A binder for this site had to cover the exposed hydrophobic side chains of a pair of strands and their connecting loop, while also accommodating the polar and charged groups beside them. The target was an ArnR1-like winged helix-turn-helix domain-containing protein from Candidatus Woesearchaeota archaeon CG_4_10_14_0_8_um_filter_47_5.

Target sequence: MVQKRKFTEIRELLLFSLARGQQTINSLSKSAGVNWKTTENHLIHLIGMGWVREVLHIPYVRIYELTDMGQEKVRKLQQRQPHISVDVDKLGIPNPNGA

Starting minibinder, 88 residues: MREFLRIFRELYREARDPRIKRVFRLTMSALLENAIRNGPPPNGGPEELLRELDDMSFEELLEEFGKYHPPPMSEEFIDFLREFARRQ

In silico complex, binder last:
Amino acid sequence: MVQKRKFTEIRELLLFSLARGQQTINSLSKSAGVNWKTTENHLIHLIGMGWVREVLHIPYVRIYELTDMGQEKVRKLQQRQPHISVDVDKLGIPNPNGA
Amino acid sequence: MREFLRIFRELYREARDPRIKRVFRLTMSALLENAIRNGPPPNGGPEELLRELDDMSFEELLEEFGKYHPPPMSEEFIDFLREFARRQ
Repeated sequence: MVQKRKFTEIRELLLFSLARGQQTINSLSKSAGVNWKTTENHLIHLIGMGWVREVLHIPYVRIYELTDMGQEKVRKLQQRQPHISVDVDKLGIPNPNGA
Repeated sequence: MREFLRIFRELYREARDPRIKRVFRLTMSALLENAIRNGPPPNGGPEELLRELDDMSFEELLEEFGKYHPPPMSEEFIDFLREFARRQ
């Protein structure tokens, strides 16, 4: 059995968690059920895709949020997985840039 | 270090943007989690408190964090929090 679905599932769980608003790496790790290093690696990937950005990075504290592209990605994923309901209204809250 | 706690409380209280207040709450939650995991816990066990972090207010997190020897906070970090609070 190929393990690619587990990696995609982890990334989708992280995106769904971030749909609730800004999250720490600690809460993201807990929500996805993976350790800190695995969470960080997936976040690096999601940042590279342009879906996630880092809000704050200081000792002991890393906070992330969805970009506009990330919010759109979650909307599309939610349409394909309606049993994983996230609060879509909160996708607008992390977008303070009214440009 | 009690000066840091006073400053951060003031920044939290003065912040009007709920997104900024959320960042400050999340920051305190992460700082407290680190203190619990890497320092001696208060009575009540570290595992129980770790499960409650998501339900604690900023003021509750701040009060609990003050029971530990918080890590040193750089002047640059304090200045960053001030600038972060001023974005709104």

All structures and binding effects here were computed, so however plausible, they remain unmeasured predictions.

Initially, binder helix 2 lay against target Gln22, Gln23, Thr24, Asn26, Tyr60, Val61 and Ile63, while three phenylalanines on helix 5 met target Val55, Leu56 and Ile58. Each candidate was compared with the reference, the best design up to that point. Substitutions were always in the binder, and residues are the binder's unless marked as the target's.

## Candidate 1

Under p.Thr27Ala, p.Ala30Gly, p.Gly39Ala and p.Pro41Ile, predicted binding was essentially unaffected. On helix 2, Thr27 and Ala30 had rested against target Val61. Their smaller replacements only grazed it, with Ala27 also brushing target Leu56, Ile58 and Ile63. Loop positions 39 and 41 made no steady contact in either form. The starting design remained the reference.

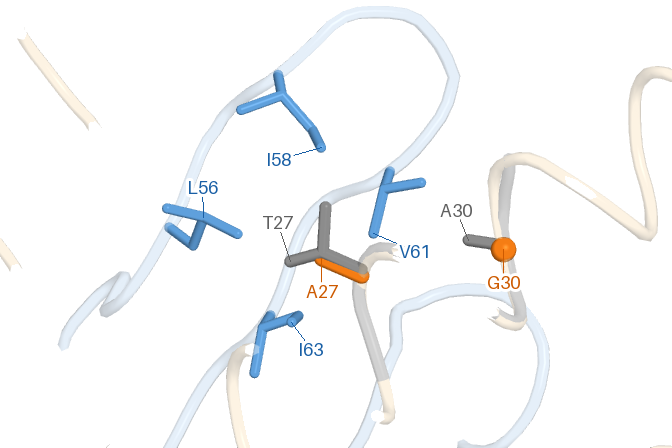
The p.Thr27Ala and p.Ala30Gly substitutions near target Leu56, Ile58, Val61 and Ile63, with the old binder laid onto the new pose (old side chains gray, new orange, target residues blue). The close-ups each come from a single predicted structure, whose polar contacts are dashed; the description keeps to bonds found in a majority of the models.

## Candidate 2

Carrying p.Asn34His, the binder was improved in predicted binding. Both residues packed against target Tyr60 from helix 2. The flat imidazole may have suited that aromatic ring better than the smaller amide did, although the contact partner was unchanged. His34 was carried forward.

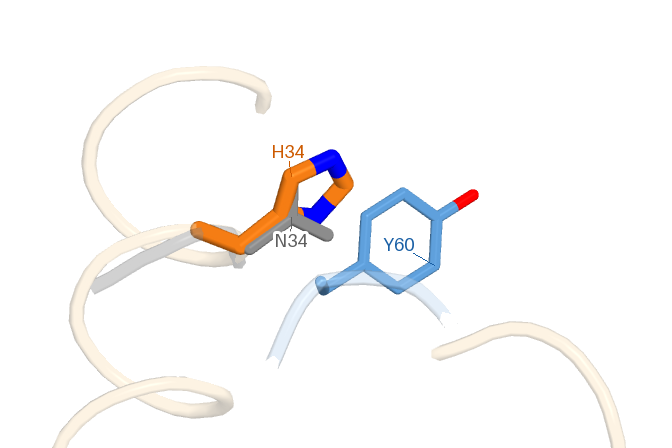
The p.Asn34His substitution beside target Tyr60.

## Candidate 3

Set against the reference, the p.Phe84Trp variant showed superior modelled binding. Phe84, on helix 5, had contacted target Val55. Tryptophan kept that contact, reached target Leu56 and hydrogen-bonded to the backbone of target Val55, while Leu81 also met target Leu56. An indole offers both a broad nonpolar face and an NH donor, a likely advantage at an exposed strand. Trp84 was retained.

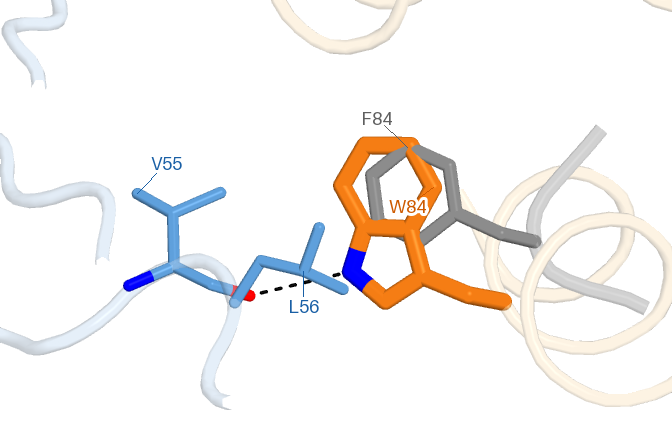
The p.Phe84Trp substitution with target Val55 and Leu56.

## Candidate 4

For p.Arg19Phe, p.Leu26Thr, p.Ala30Arg and p.Leu31Lys, the predicted outcome was a large loss of affinity. No reliable pose emerged, so the new contacts were unknown. In the reference, Arg19 formed a salt bridge with target Glu65, Leu26 lay against target Gln22, Gln23, Thr24 and Ile63, Ala30 met target Val61, and Leu31 met target Tyr60 and Val61. Removing an ion pair, shrinking a leucine and adding charges beside nonpolar surface could each have harmed helix 2 binding. The set was discarded.

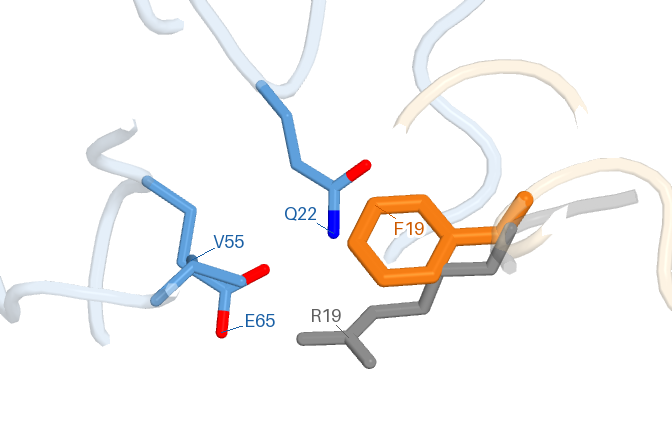
The p.Arg19Phe substitution near target Gln22, Val55 and Glu65, with the variant laid onto the earlier design's pose.

## Candidate 5

Upon p.Arg25His, the complex was predicted to form less readily. Neither residue at this helix 2 position touched the target steadily, so the contacts did not explain the loss. The reference kept Arg25.

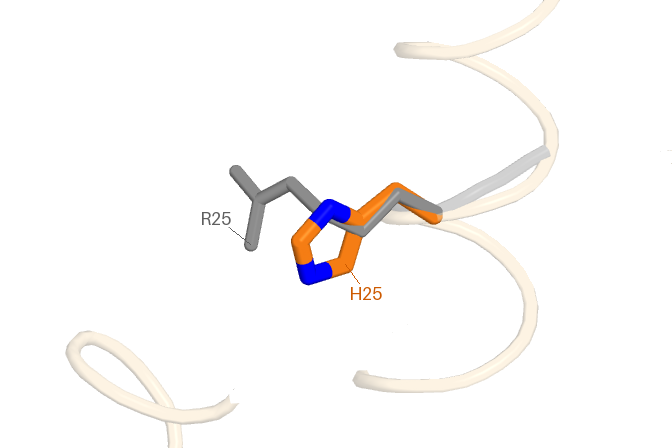
The p.Arg25His substitution, with no target residue close enough to draw.

## Candidate 6

Together, p.Glu14Arg, p.Gly45Glu, p.Met73Glu and p.Ile78Ala were predicted to be affinity-neutral. In a loop, Met73 had only brushed target Tyr60, whereas Glu73 hydrogen-bonded to it. Pro71 also gained contact with that tyrosine, and Phe77 with target Pro59. Positions 14, 45 and 78 had no steady target partners. The added contacts brought no net benefit, and nothing was retained.

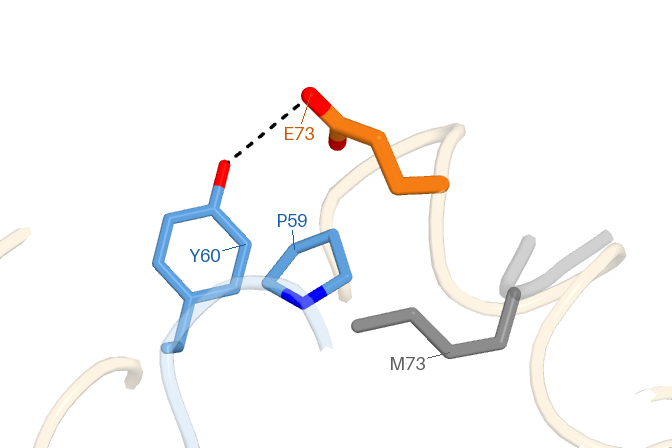
The p.Met73Glu substitution near target Pro59 and Tyr60, with the old binder laid onto the new pose.

## Candidate 7

Under p.Arg25His, p.Met73Gln, p.Phe77Val and p.Phe80His, predicted binding was better. On helix 5, Val77 preserved the contact with target Ile58 using a smaller side chain. Phe80 had covered target Leu56 and Ile58, whereas His80 met target Ile58 and Pro59. Gln73 lightly touched target Pro59 and Tyr60, and His25 still had no steady partner.

Elsewhere, Asp54 gained a hydrogen bond to target Ser27 and a salt bridge with target Lys30, Pro71 met target Tyr60, and Leu31 left target Val61. The binder may have settled differently on the site, but no single substitution could be credited. All four entered the reference, including His25, which had been unfavorable alone.

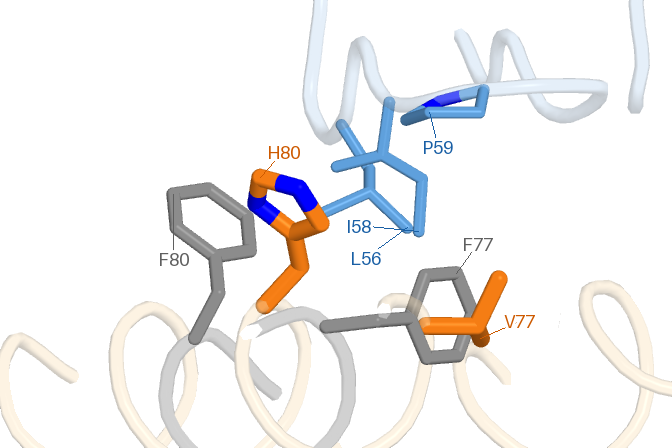
The p.Phe80His and p.Phe77Val substitutions with target Leu56, Ile58 and Pro59.

## Candidate 8

Carrying p.Thr27Ala, p.Leu31Phe, p.Pro72Gly and p.Gln73Glu, the binder was impaired in predicted binding. Ala27 still met target Val61, and Phe31 added that valine to its contact with target Tyr60. However, the backbone hydrogen bond from position 72 to target Tyr60 disappeared, as did the light contacts of position 73. Exchanging rigid proline for glycine may have loosened the loop, though this was not isolated. The reference stood.

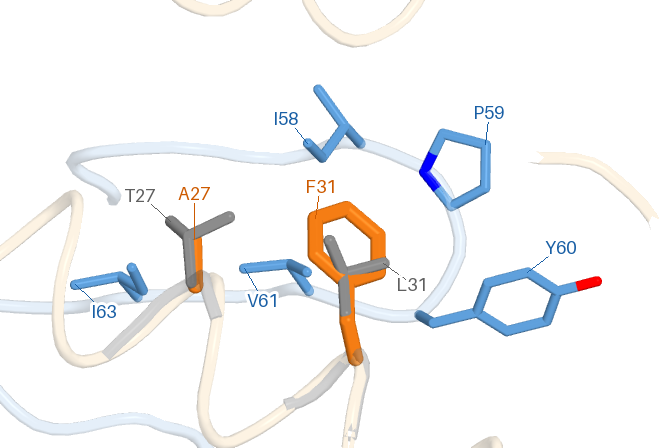
The p.Leu31Phe and p.Thr27Ala substitutions near target Ile58, Pro59, Tyr60, Val61 and Ile63, with the old binder laid onto the new pose.

## Candidate 9

Against the reference, the variant with p.Arg19Asn, p.Thr27Val, p.Val77Ile and p.Leu81Ala was far inferior in modelled binding. It could not be placed with confidence. Previously, Arg19 had paired with target Glu65, Thr27 had met target Val61, and Val77 and Leu81 had packed against target Ile58. Like candidate 4, it lacked Arg19, which suggested a role for the salt bridge without proving one. It was dropped.

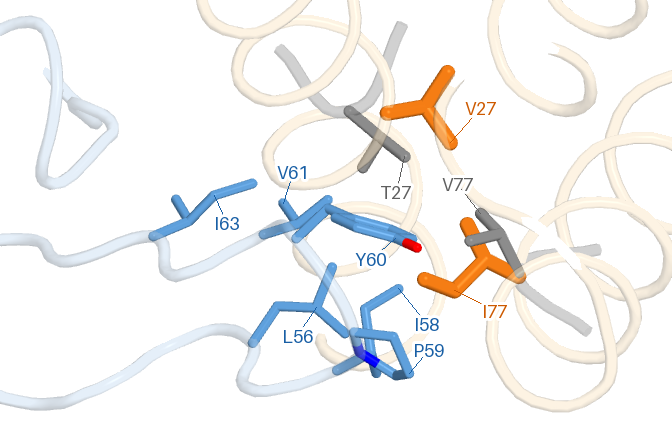
The p.Thr27Val and p.Val77Ile substitutions near target Leu56, Ile58, Tyr60 and Val61, with the variant laid onto the earlier design's pose.

## Candidate 10

For p.Leu53Ile, the prediction was no appreciable change in affinity. Neither isomer made steady target contact from helix 3. Glu33 gained a salt bridge with target Lys30, to no evident advantage, and Leu53 stayed.

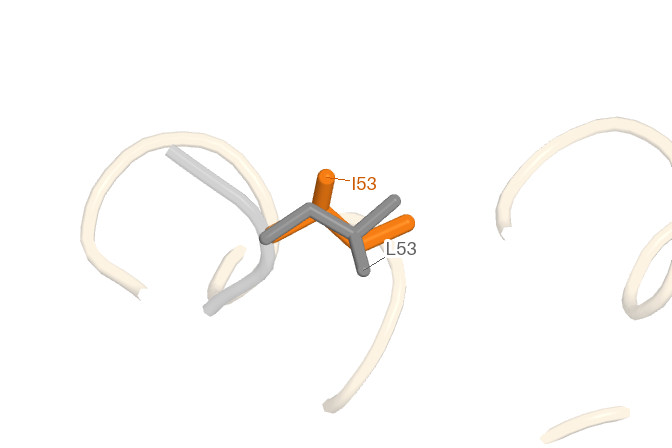
The p.Leu53Ile substitution, with no target residue within drawing range.

## Candidate 11

Upon p.Thr27Ala alone, the modelled complex formed about as readily. Alanine packed against target Val61 as threonine had, although Arg22 lost its packing against target Gln22. The threonine hydroxyl therefore seemed dispensable, and suspicion in candidate 8 shifted toward the other substitutions. Thr27 remained in the reference.

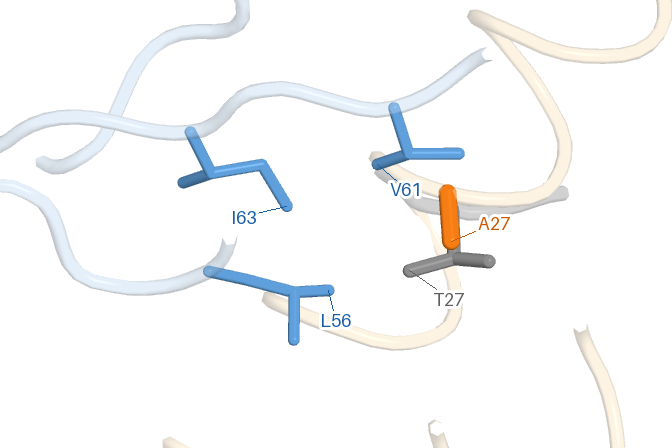
The p.Thr27Ala substitution with target Leu56, Val61 and Ile63.

## Candidate 12

The p.Gln73Val substitution was computed to be affinity-reducing. Valine turned the loop's glancing contacts with target Pro59 and Tyr60 into fuller packing, and Leu31 regained target Val61. These gains did not explain the result, though a branched, nonpolar residue may have suited the loop itself poorly. Gln73 was kept.

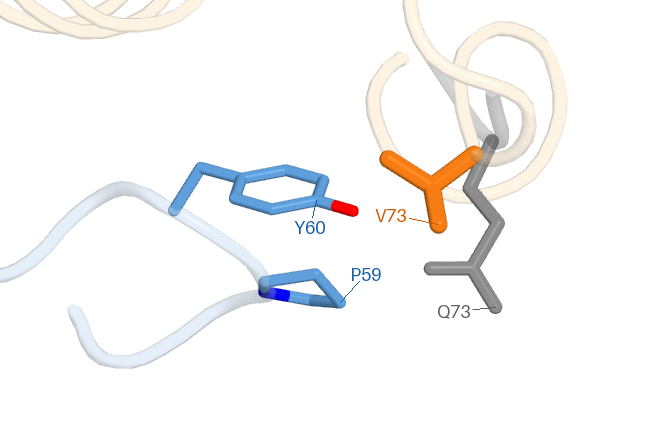
The p.Gln73Val substitution beside target Pro59 and Tyr60.

## Candidate 13

Under p.Trp84Met, predicted binding was worse. Methionine still reached target Leu56 but lost both the packing and the backbone hydrogen bond at target Val55. Asp54 also lost its bond to target Ser27. Together with candidate 3, this suggested that the indole's breadth and donor group served this strand better than a simple hydrophobe. Trp84 stayed.

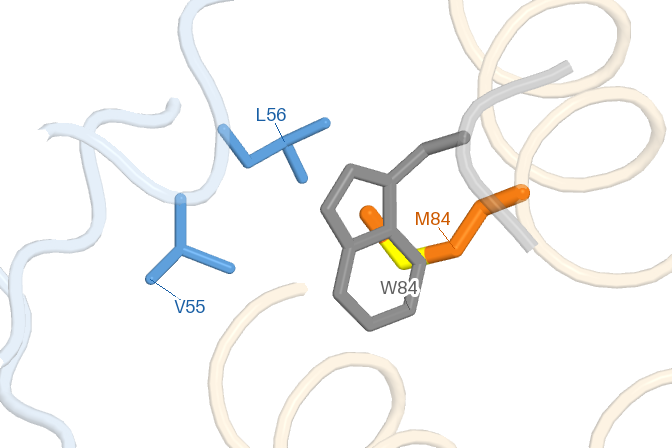
The p.Trp84Met substitution near target Val55 and Leu56, with the old binder laid onto the new pose.

## Candidate 14

Carrying p.Gln73Leu, the binder was impaired in computed binding. Leucine packed against target Tyr60, which glutamine had only skimmed. Leu31 again met target Val61, while Asp54 lost its hydrogen bond to target Ser27. As with valine, closer nonpolar contact from this loop position did not pay, and glutamine was retained.

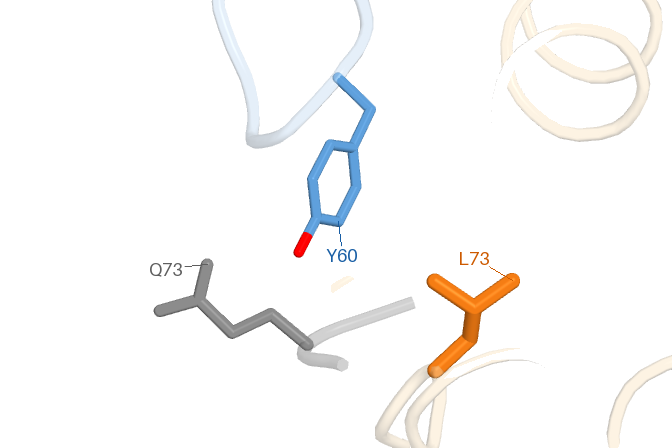
The p.Gln73Leu substitution beside target Tyr60, with the old binder laid onto the new pose.

## Candidate 15

Compared with the reference, the p.Leu26Ser variant showed far inferior predicted binding. Leucine had spanned target Gln22, Gln23, Thr24 and Ile63, but serine only grazed the last two. Arg22 lost its packing and backbone hydrogen bond at target Gln22, and Asp54 its bond to target Ser27. Serine was probably too small and polar to fill this patch, and was not adopted.

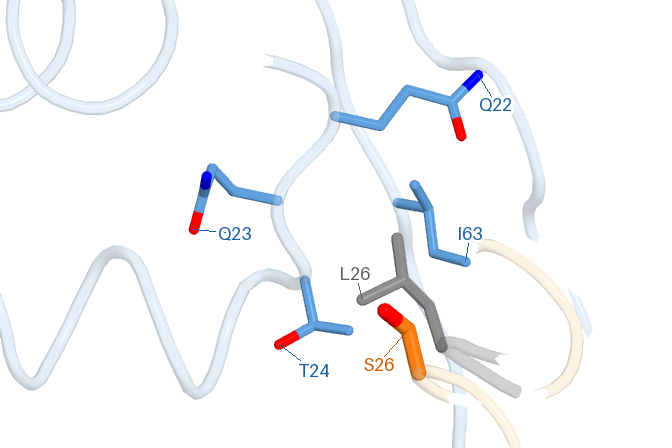
The p.Leu26Ser substitution with target Gln22, Gln23, Thr24 and Ile63.

## Candidate 16

For p.Leu26Glu, the predicted outcome was a large loss of affinity. Despite its length, glutamate made only faint contact with target Thr24 and Ile63. The salt bridge from Arg19 to target Glu65 vanished, along with hydrogen bonds from Arg22 to the target Gln22 backbone and from the Leu50 backbone to target Lys30. Both polar replacements thus implied that leucine's nonpolar bulk supported the surrounding interface. Leu26 stayed.

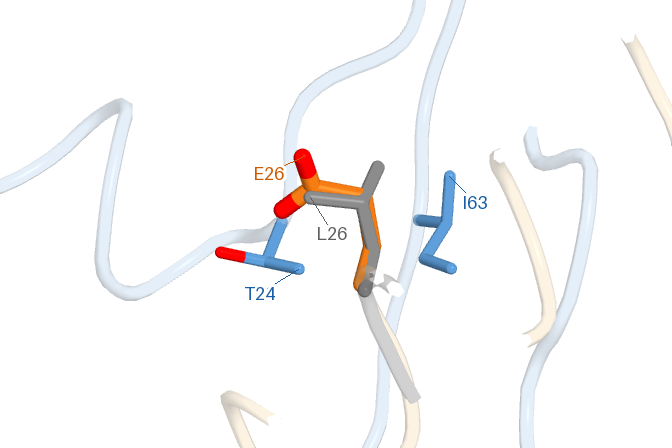
The p.Leu26Glu substitution near target Thr24 and Ile63, with the old binder laid onto the new pose.

## Candidate 17

Upon p.Gly45Glu, the complex was predicted to form about as readily. Neither residue at this loop position engaged the target steadily, consistent with tolerance of the added charge. The reference was unchanged.

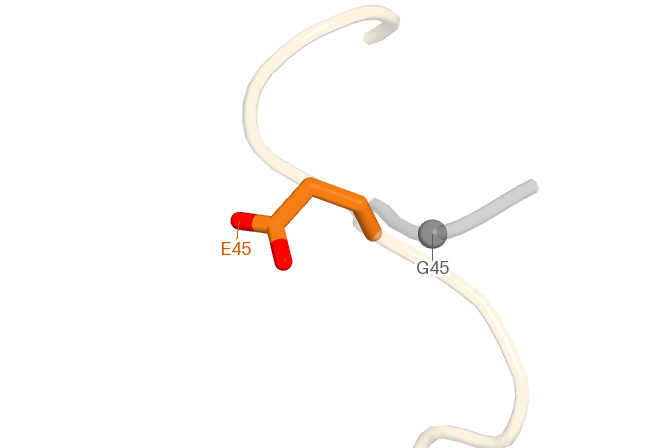
The p.Gly45Glu substitution, with no target residue near enough to show.

## The resulting design and the site's preferences

The best design was candidate 7, which combined p.Arg25His, p.Asn34His, p.Met73Gln, p.Phe77Val, p.Phe80His and p.Phe84Trp. Its predicted binding was far better than that of the starting design, and its interface was modelled with confidence.

Final sequence: MREFLRIFRELYREARDPRIKRVFHLTMSALLEHAIRNGPPPNGGPEELLRELDDMSFEELLEEFGKYHPPPQSEEVIDHLREWARRQ

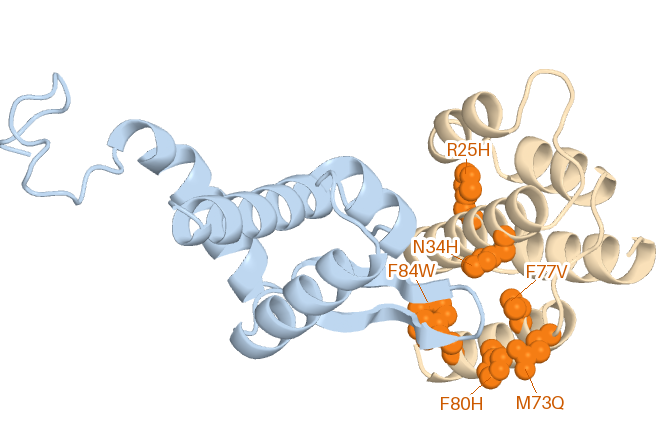
The whole final complex, with the target pale blue, the binder pale orange and side chains that differ from the start as orange spheres.

The predictions most clearly favored leucine at 26, against target Gln22, Gln23, Thr24 and Ile63, and tryptophan at 84, packing and hydrogen-bonding at the strand bearing target Val55 and Leu56. They preferred histidine to asparagine at 34, beside target Tyr60, and accepted either threonine or alanine at 27, against target Val61. Val77, His80 and Leu81 covered target Ile58, though their separate contributions were unresolved.

The favored design also paired Arg19 with target Glu65, Arg22 with the target Gln22 backbone, Glu33 with target Asn26, Asp54 with target Ser27 and Lys30, and the Pro72 backbone with target Tyr60. None of these positions was varied alone. The predictions argued against serine or glutamate at 26, methionine at 84, and valine or leucine in place of Gln73, and more tentatively against removing Arg19 or Pro72.